Mutational analysis of a minibinder against a clostridial C_GCAxxG_C_C family protein

The target was a C_GCAxxG_C_C family protein from Clostridia, or possibly one domain of it.

Target sequence: MNRKELAARLHKQGFNCAQAVACSYCNVMGTDPRQVFRMAEPFGLGMGSMGTCGAVSAMAMVIGMKISDGDMDHPKTKRECYQMMKEATEAFLNKNRSIVCRQLKGVDTGEPLRSCDGCIQDAVEILDRLLLGIEA

Starting binder sequence: QFKYSESYENLIFLLIIAADDDDQFVKDAIEFLRENAEEEGMSEEKFEAAVKIFEAGVKAKRARKKQ

Predicted structure:
């Protein structure tokens, strides 16, 4: 079993796309899965309005868990977080041609670009590669 | 009896949540717990205790869903 399978199973159990991706990293990142579950919840369904895909938003959350040093006295890790998020977003765009829930679901075109489960798998593959050095 | 890292405790919790009624997933989850235990250098005795905690959690979750 791997992290893609964990995220897929959490989604099957009723986690939304953002919760499934973000919570599946809590053990390796040392973060509290209950707090992450609550914080990620409103990012599902593209923040409720079919905007930015919840799996993509969760990539940002996980990048923060890994890359930010948490130094509130001397904030200094923003540029590294932005650069990593740009790489993650570009990888997702290169594969799926959109990061927008409405477009990925094909609401206006009738042609879905990627399923929700597919977006979850793609996000986990990207994060494993960029943050953990794990190739698909 | 044993104290586990926060990382490992979070993994046990998430796998209990994910395991529902799928016995094959339970077996796969135990294998995943073993891999992560090996990465932490965990003794076999400590790992076996973690598996019992996981299995008890799955059993308790299944019992609640029957109501």
């Amino acid at each position: 079993m791997n992290r893609k399978e964990l995220a897929a199973r959490l989604h099957k159990q009723g986690f939304n796309c953002a919760q499934a991706v973000a919570c599946s990293y809590c053990n390796v990142m040392g973060t509290d899965p209950r707090q992450v579950f609550r914080m990620a919840e409103p990012f599902g369904l593209g923040m409720g309005s079919m905007g930015t895909c919840g799996a993509v938003s969760a990539m940002a959350m996980v990048i923060g868990m890994k890359i930010s040093d948490g130094d509130m006295d001397h904030p200094k890790t923003k540029r590294e977080c932005y650069q990593m998020m740009k790489e993650a977003t570009e990888a997702f765009l290169n594969k799926n041609r959109s990061i927008v829930c409405r477009q990925l679901k094909g609401v206006d075109t009738g042609e879905p670009l990627r399923s929700c489960d597919g977006c979850i798998q793609d996000a986990v593959e990207i994060l494993d590669r960029l943050l953990l050095g794990i190739e698909a | 009896q044993f104290k586990y890292s926060e990382s490992y405790e979070n993994l046990i919790f998430l796998l209990i949540i994910a395991a529902d009624d799928d016995d094959q997933f339970v077996k796969d989850a135990i294998e995943f717990l073993r891999e992560n235990a090996e990465e932490e250098g965990m003794s076999e005795e400590k790992f076996e205790a973690a598996v019992k905690i996981f299995e008890a959690g799955v059993k308790a979750k299944r019992a609640r869903k029957k109501q």

Nothing was assayed, and all structures and effects on binding were predicted by a model.

In step 1, with A18E and F25R, the binder ranked far below the starting design, the initial template, in predicted binding. Binder A18, in helix 1, had rested against target L10, and F25, in helix 2, against target M1 and R9. The variant could not be placed reliably. Charged side chains may have suited these packing sites poorly, but the two effects were not separated.

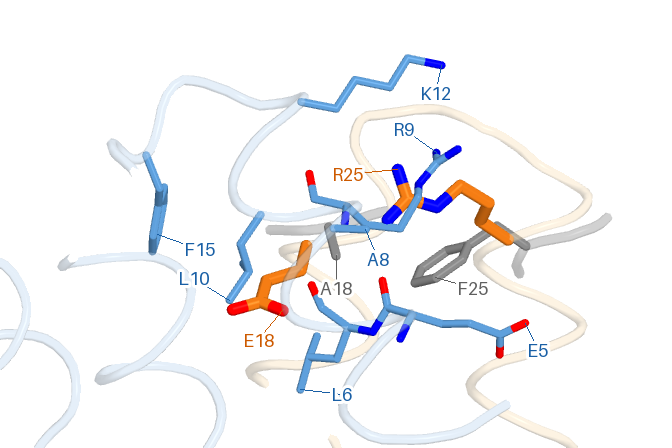
A18E and F25R laid onto the earlier pose near target R9 and L10, with old side chains gray, new ones orange and target residues blue. The close-ups each come from a single predicted structure, whose polar contacts are dashed; the discussion ignores those that don't recur across predictions.

Engineered into the template in step 2, I17T and D28F loosened predicted binding. Binder T17 kept the contacts with target L10 and F15, while F28 lay against target M1 and E5, where aspartate had only grazed M1. A hydroxyl beside two hydrophobic residues was one plausible cost, although neither mutation was tested alone.

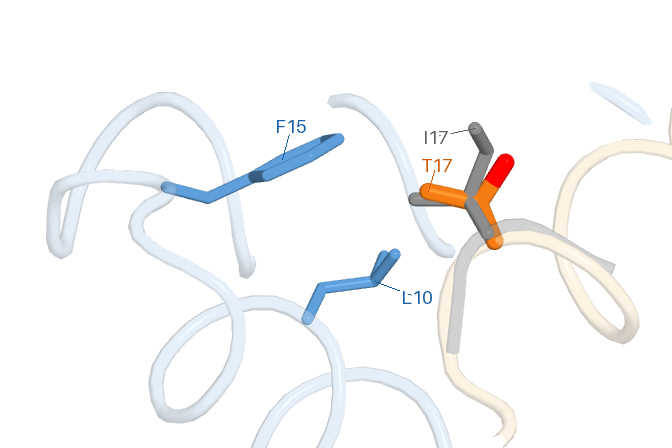
I17T beside target L10 and F15.

Step 3 assessed A18I, whose modelled binding was weaker than the template's. Isoleucine reached target R9 and Q13 as well as L10, but binder L14 lost target C23 and P33, and binder I17 lost target L10. The added bulk apparently kept the rest of helix 1 from seating closely.

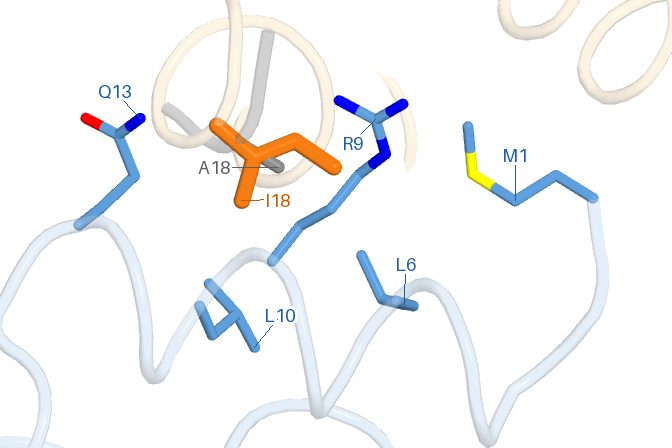
A18I with target R9, L10 and Q13.

As far as predicted binding went, E35Q in step 4 was neutral. Both side chains only brushed target M1 from helix 2, suggesting that the charge at this peripheral position mattered little. The mutation was not kept.

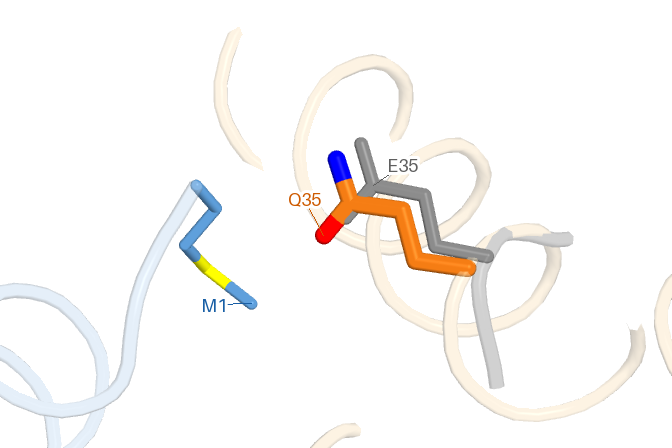
E35Q near target M1.

With S7N, in step 5, the binder ranked above the template in predicted binding. Asparagine retained serine's hydrogen bond to the backbone of target N27 and also packed against that residue. The larger polar side chain probably helped by doing both, even though binder L14 lost target C23 and binder I17 lost target L10. This variant became the template.

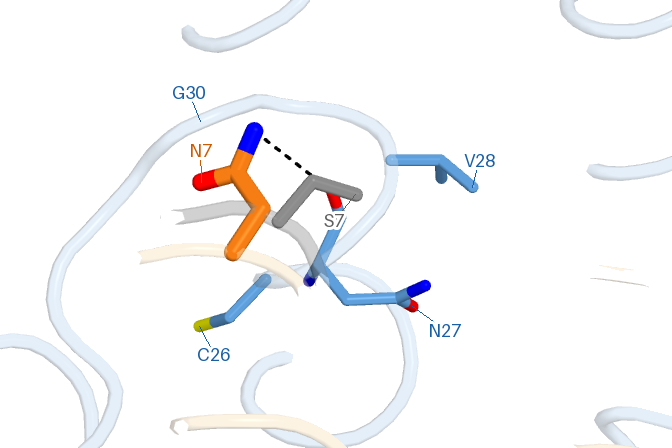
S7N with target C26, N27, V28 and G30.

Introduced together in step 6, L11Y, L14Y and E35K greatly loosened modelled binding. Binder L11 had contacted target N27 and L14 target P33, whereas E35 had scarcely reached target M1. No dependable pose emerged. Two tyrosines may have crowded the contact face of helix 1, though a contribution from the lysine could not be excluded.

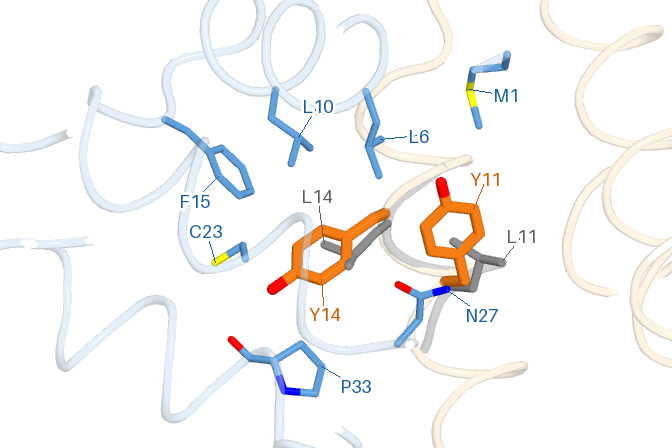
L11Y and L14Y with target L6, C23, N27 and P33.

Step 7 examined N7E, for which computed binding was weaker than the template's. Glutamate still lay against target N27 but lost the backbone hydrogen bond, and binder N36 also lost a hydrogen bond to that residue. New contacts from binder N10 and F13 did not compensate. Unlike serine and asparagine, a charged glutamate side chain cannot donate a hydrogen bond, which may explain the decline.

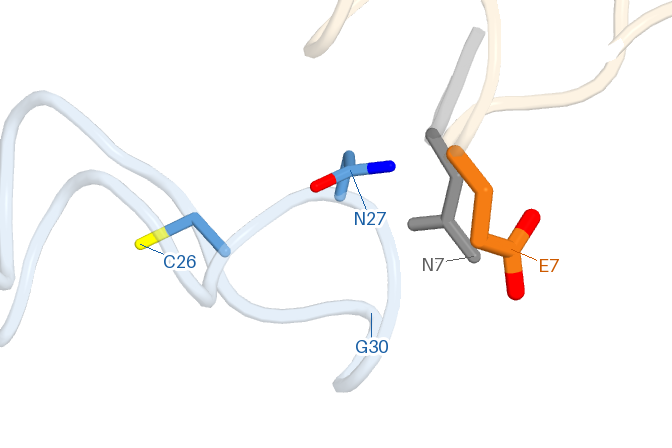
N7E with target C26, N27 and G30.

For predicted binding, L14A in step 8 was highly detrimental. Binder L14 had packed against target P33, and after its truncation the binder could not be positioned with confidence. The leucine therefore seemed to supply hydrophobic bulk that a methyl group could not replace.

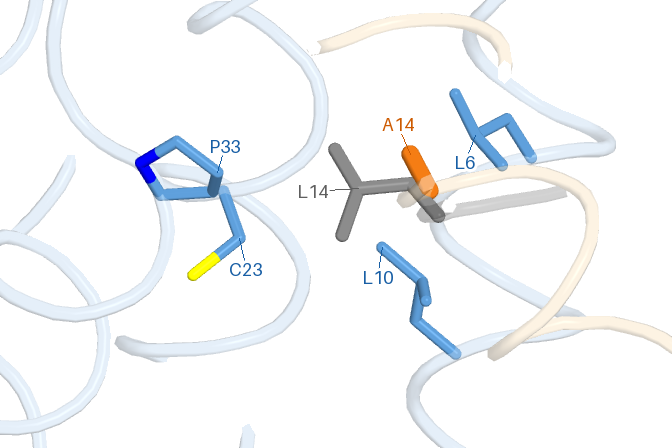
L14A with target L6, L10, C23 and P33.

With A19K, in step 9, the binder fell far below the template in expected binding. Binder A19, in the loop after helix 1, had only skimmed target Q13, and lysine found no stable partner. The pose shifted, bringing binder F13 onto target P33 and I17 onto target L10, but breaking the salt bridges from binder D20 to target R9 and K12 and the hydrogen bond from N36 to target N27. A positive charge near these basic target residues may have displaced the loop.

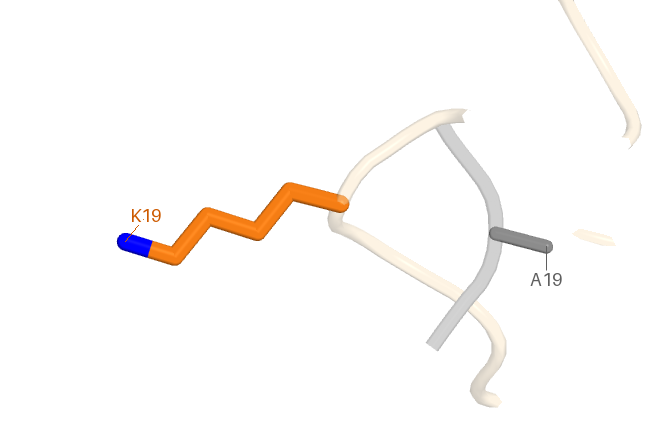
A19K with the old binder laid onto the new pose and no target residue close enough to draw.

Built into the template in step 10, N10D and A18H sharply weakened predicted binding. Binder N10 had contacted target P33, and A18 target R9 and L10, but the variant's placement was uncertain. Crowding by histidine would agree with the A18I result, although the new charge at position 10 could also have contributed.

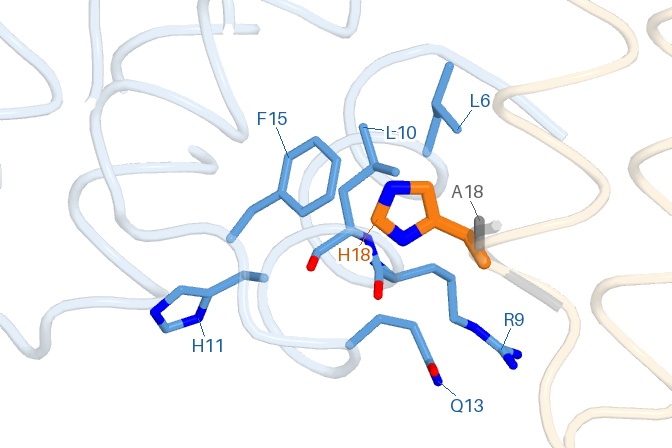
A18H laid onto the earlier pose near target R9, L10 and Q13.

Step 11 assessed D28E with F32W, and modelled binding was much stronger than the template's. Binder E28, like aspartate, touched target M1 and sat near the like charge of target E5. W32 kept target M1 and N2 and exchanged R3 for L6. Elsewhere, binder N7 moved its hydrogen bond from the backbone of target N27 to that of G30 and gained target V28, while N10 bonded to the backbone of target C26. Binder L14 lost target P33, and L15 lost target M1. The larger ring may have seated the helices better, but neither mutation was isolated. Both entered the template.

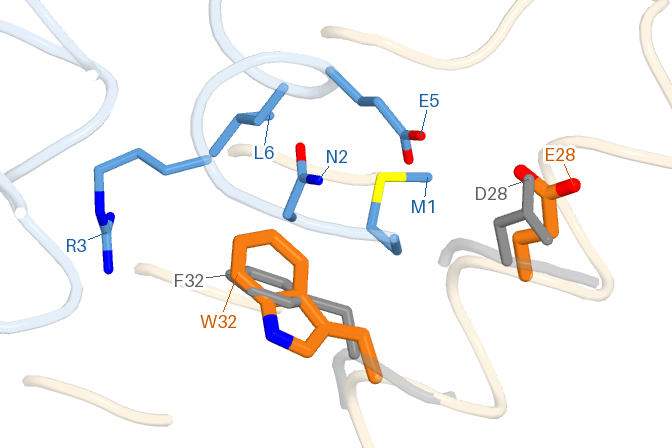
D28E and F32W with target M1, N2, R3, E5 and L6.

In terms of computed binding, L11I in step 12 was strongly detrimental. Both isomers packed against target N27, so the contacts did not explain the loss. Branching close to the backbone may have fitted this helical site poorly.

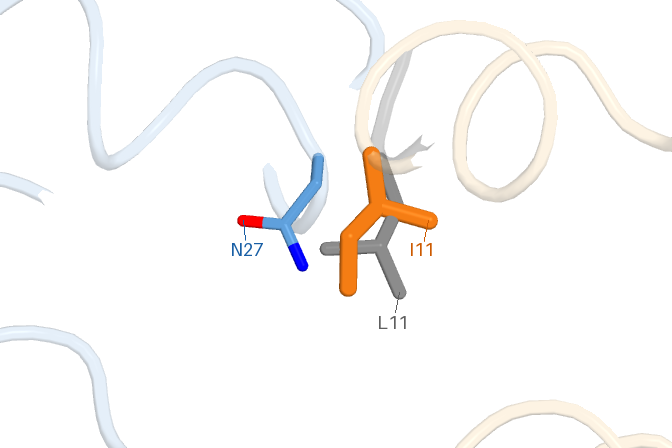
L11I beside target N27.

With F25L, in step 13, the binder ranked alongside the template in predicted binding. Leucine preserved the contacts with target M1 and R9, while binder L15 regained target M1 and W32 reached target R3. An aromatic ring thus appeared unnecessary here, but the template retained F25.

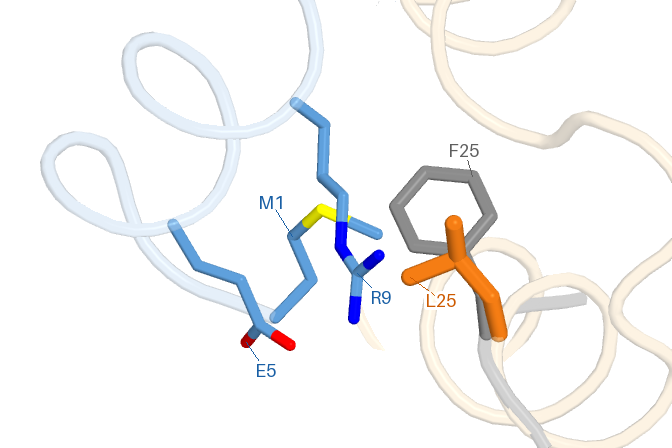
F25L with target M1, E5 and R9.

Placed in the template in step 14, L11I and I17L greatly reduced expected binding. Binder I11 again contacted target N27, and N7 regained a hydrogen bond to that residue's backbone. L17 only grazed target L10, Q13 and F15, whereas isoleucine had packed against L10 and F15. Because L11I alone had caused a large decline, the cost of I17L remained unclear.

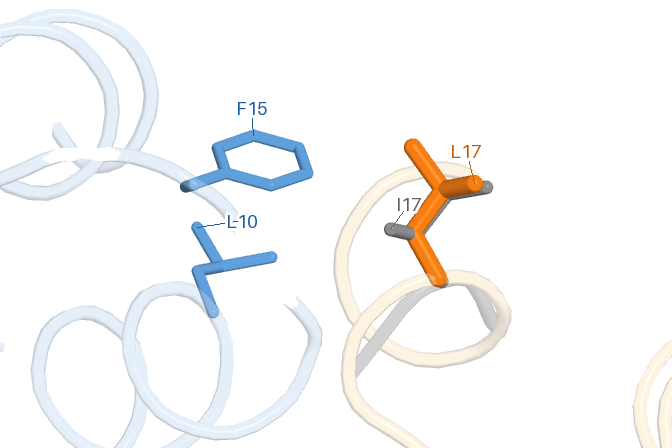
I17L beside target L10 and F15.

Step 15 examined A19H with F25W, whose predicted binding was weaker than the template's. Histidine, like alanine, hardly reached target Q13, and tryptophan added target E5 to the existing M1 and R9 contacts. These contacts offered no clear reason for the loss.

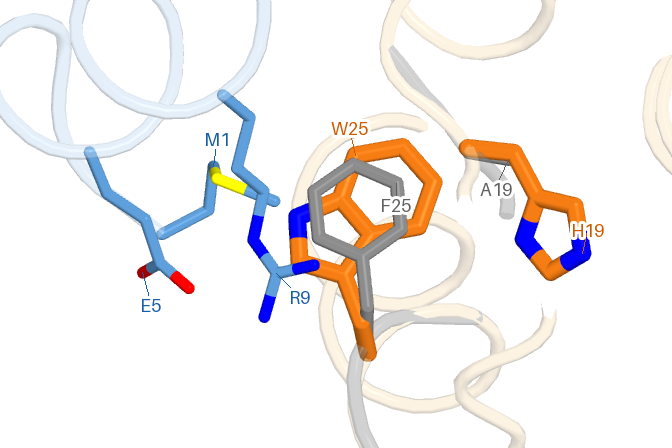
A19H and F25W with target M1, E5 and R9.

As far as modelled binding went, N10V, L14V and A18L in step 16 were severely detrimental. Binder N10 had hydrogen-bonded to the backbones of target C26 and T31, L14 had lain against target L6 and C23, and A18 had lightly touched the target helix around L10. No reliable complex was obtained. Valine cannot form asparagine's side-chain hydrogen bonds, and shrinking residue 14 or enlarging residue 18 had each been unfavorable before, so all three may have contributed.

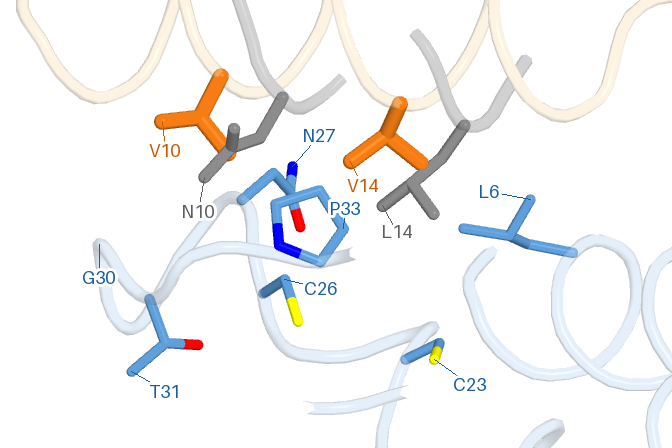
N10V and L14V with target L6, C23, C26 and T31.

With N7V and A29V, in step 17, the binder ranked below the template in computed binding. Binder residue 7 gave up target N27, V28 and the G30 hydrogen bond for a contact with target D32, while residue 29 remained at the fringe of target M1. In the shifted pose, binder N10 left target C26 and N27 and engaged D32 and R34. Loss of the polar anchor at position 7 seemed the likelier cause, although it was not isolated.

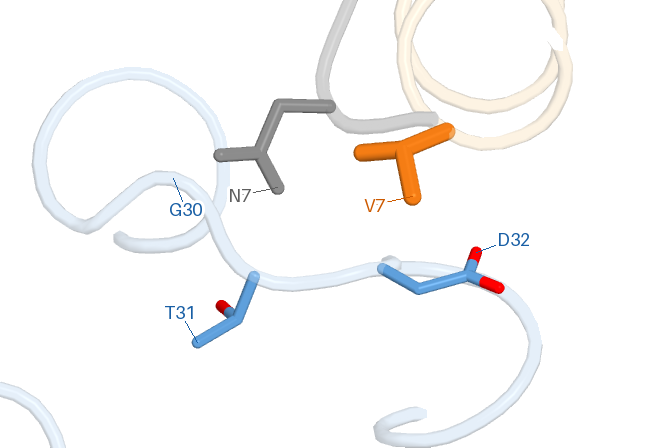
N7V near target G30, T31 and D32, with the old binder laid onto the new pose.

Engineered into the template in step 18, Y4F, E6Q and I17V tightened predicted binding. Binder residue 4 still had no consistent target contact, Q6 stayed against target G30, and V17 kept target L10 and F15. Binder W32 gained target R3. These small differences did not reveal which mutation helped, though valine preserved a branched, nonpolar side chain beside two hydrophobic residues. All three were carried forward.

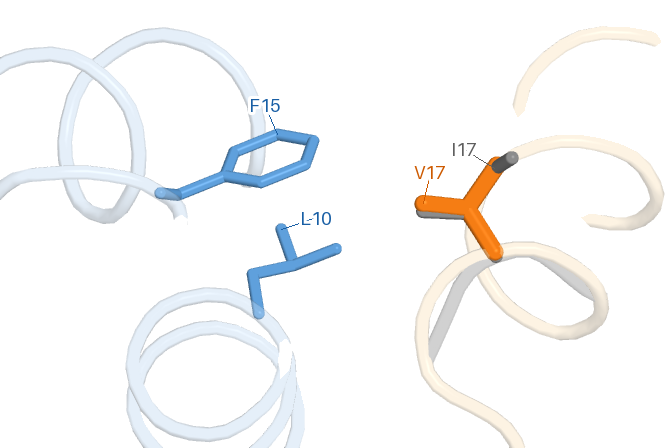
I17V beside target L10 and F15.

Step 19 assessed F13A, L14F and K61R, and modelled binding was far weaker than the template's. Binder residue 13 lost target P33 and R34, while F14 kept target C23 and traded L6 for L10, F15 and P33. R61, in helix 3, preserved lysine's hydrogen bond to target Q13. Binder D20 and D22 gained contacts with target Q13 and R9, respectively, but Q6 lost target G30 and N7 lost its packing against target N27 and V28. Moving the aromatic bulk may have eased the start of helix 1 away from the target.

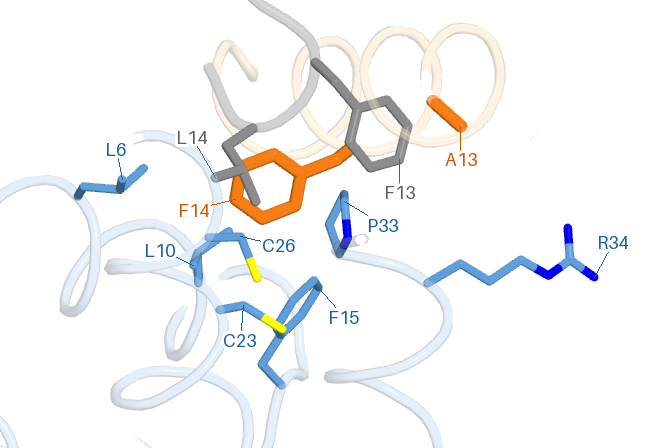
F13A and L14F with target L10, F15, C23, P33 and R34.

The best design was that of step 18, which carried Y4F, E6Q, S7N, I17V, D28E and F32W. It ranked far above the starting design in predicted binding, and its interface was modelled with confidence.

Final binder sequence: QFKFSQNYENLIFLLIVAADDDDQFVKEAIEWLRENAEEEGMSEEKFEAAVKIFEAGVKAKRARKKQ

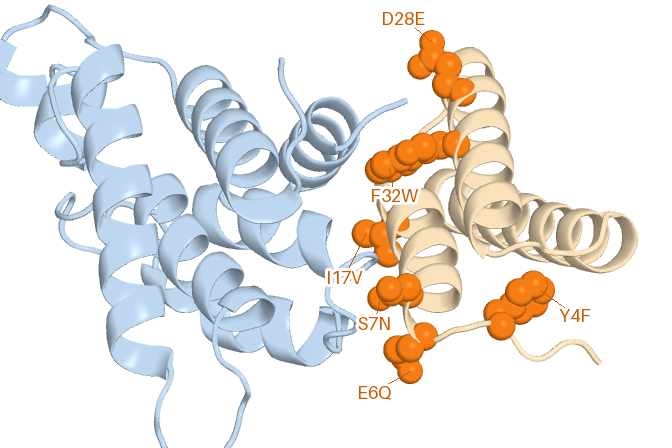
The final complex, with the target pale blue, the binder pale orange and side chains that differ from the start as orange spheres.

Overall, the predictions favored a binder whose helix 1 combined polar anchors with closely fitted nonpolar side chains. Asparagines at binder positions 7 and 10 bonded to the target backbone at C26, G30 and T31. Leucine was preferred at 11, against target N27, and at 14, against target L6 and C23, while F13 covered target P33 and R34. Valine or isoleucine at 17 suited target L10 and F15, and position 18 did best as alanine. On helix 2, the favored arrangement paired W32, over target M1, N2, R3 and L6, with E28, and accepted phenylalanine or leucine at 25. The acidic binder residues D20 and D22 formed salt bridges with target R9, and K61 hydrogen-bonded to target Q13.

Single mutations argued against glutamate at binder position 7, isoleucine at 11 or 18, alanine at 14 and lysine at 19. Less directly, the predictions for combined mutations disfavored valine at 7, replacement of N10 or F13, aromatic residues at 14, threonine at 17 and charged residues at 18 and 25.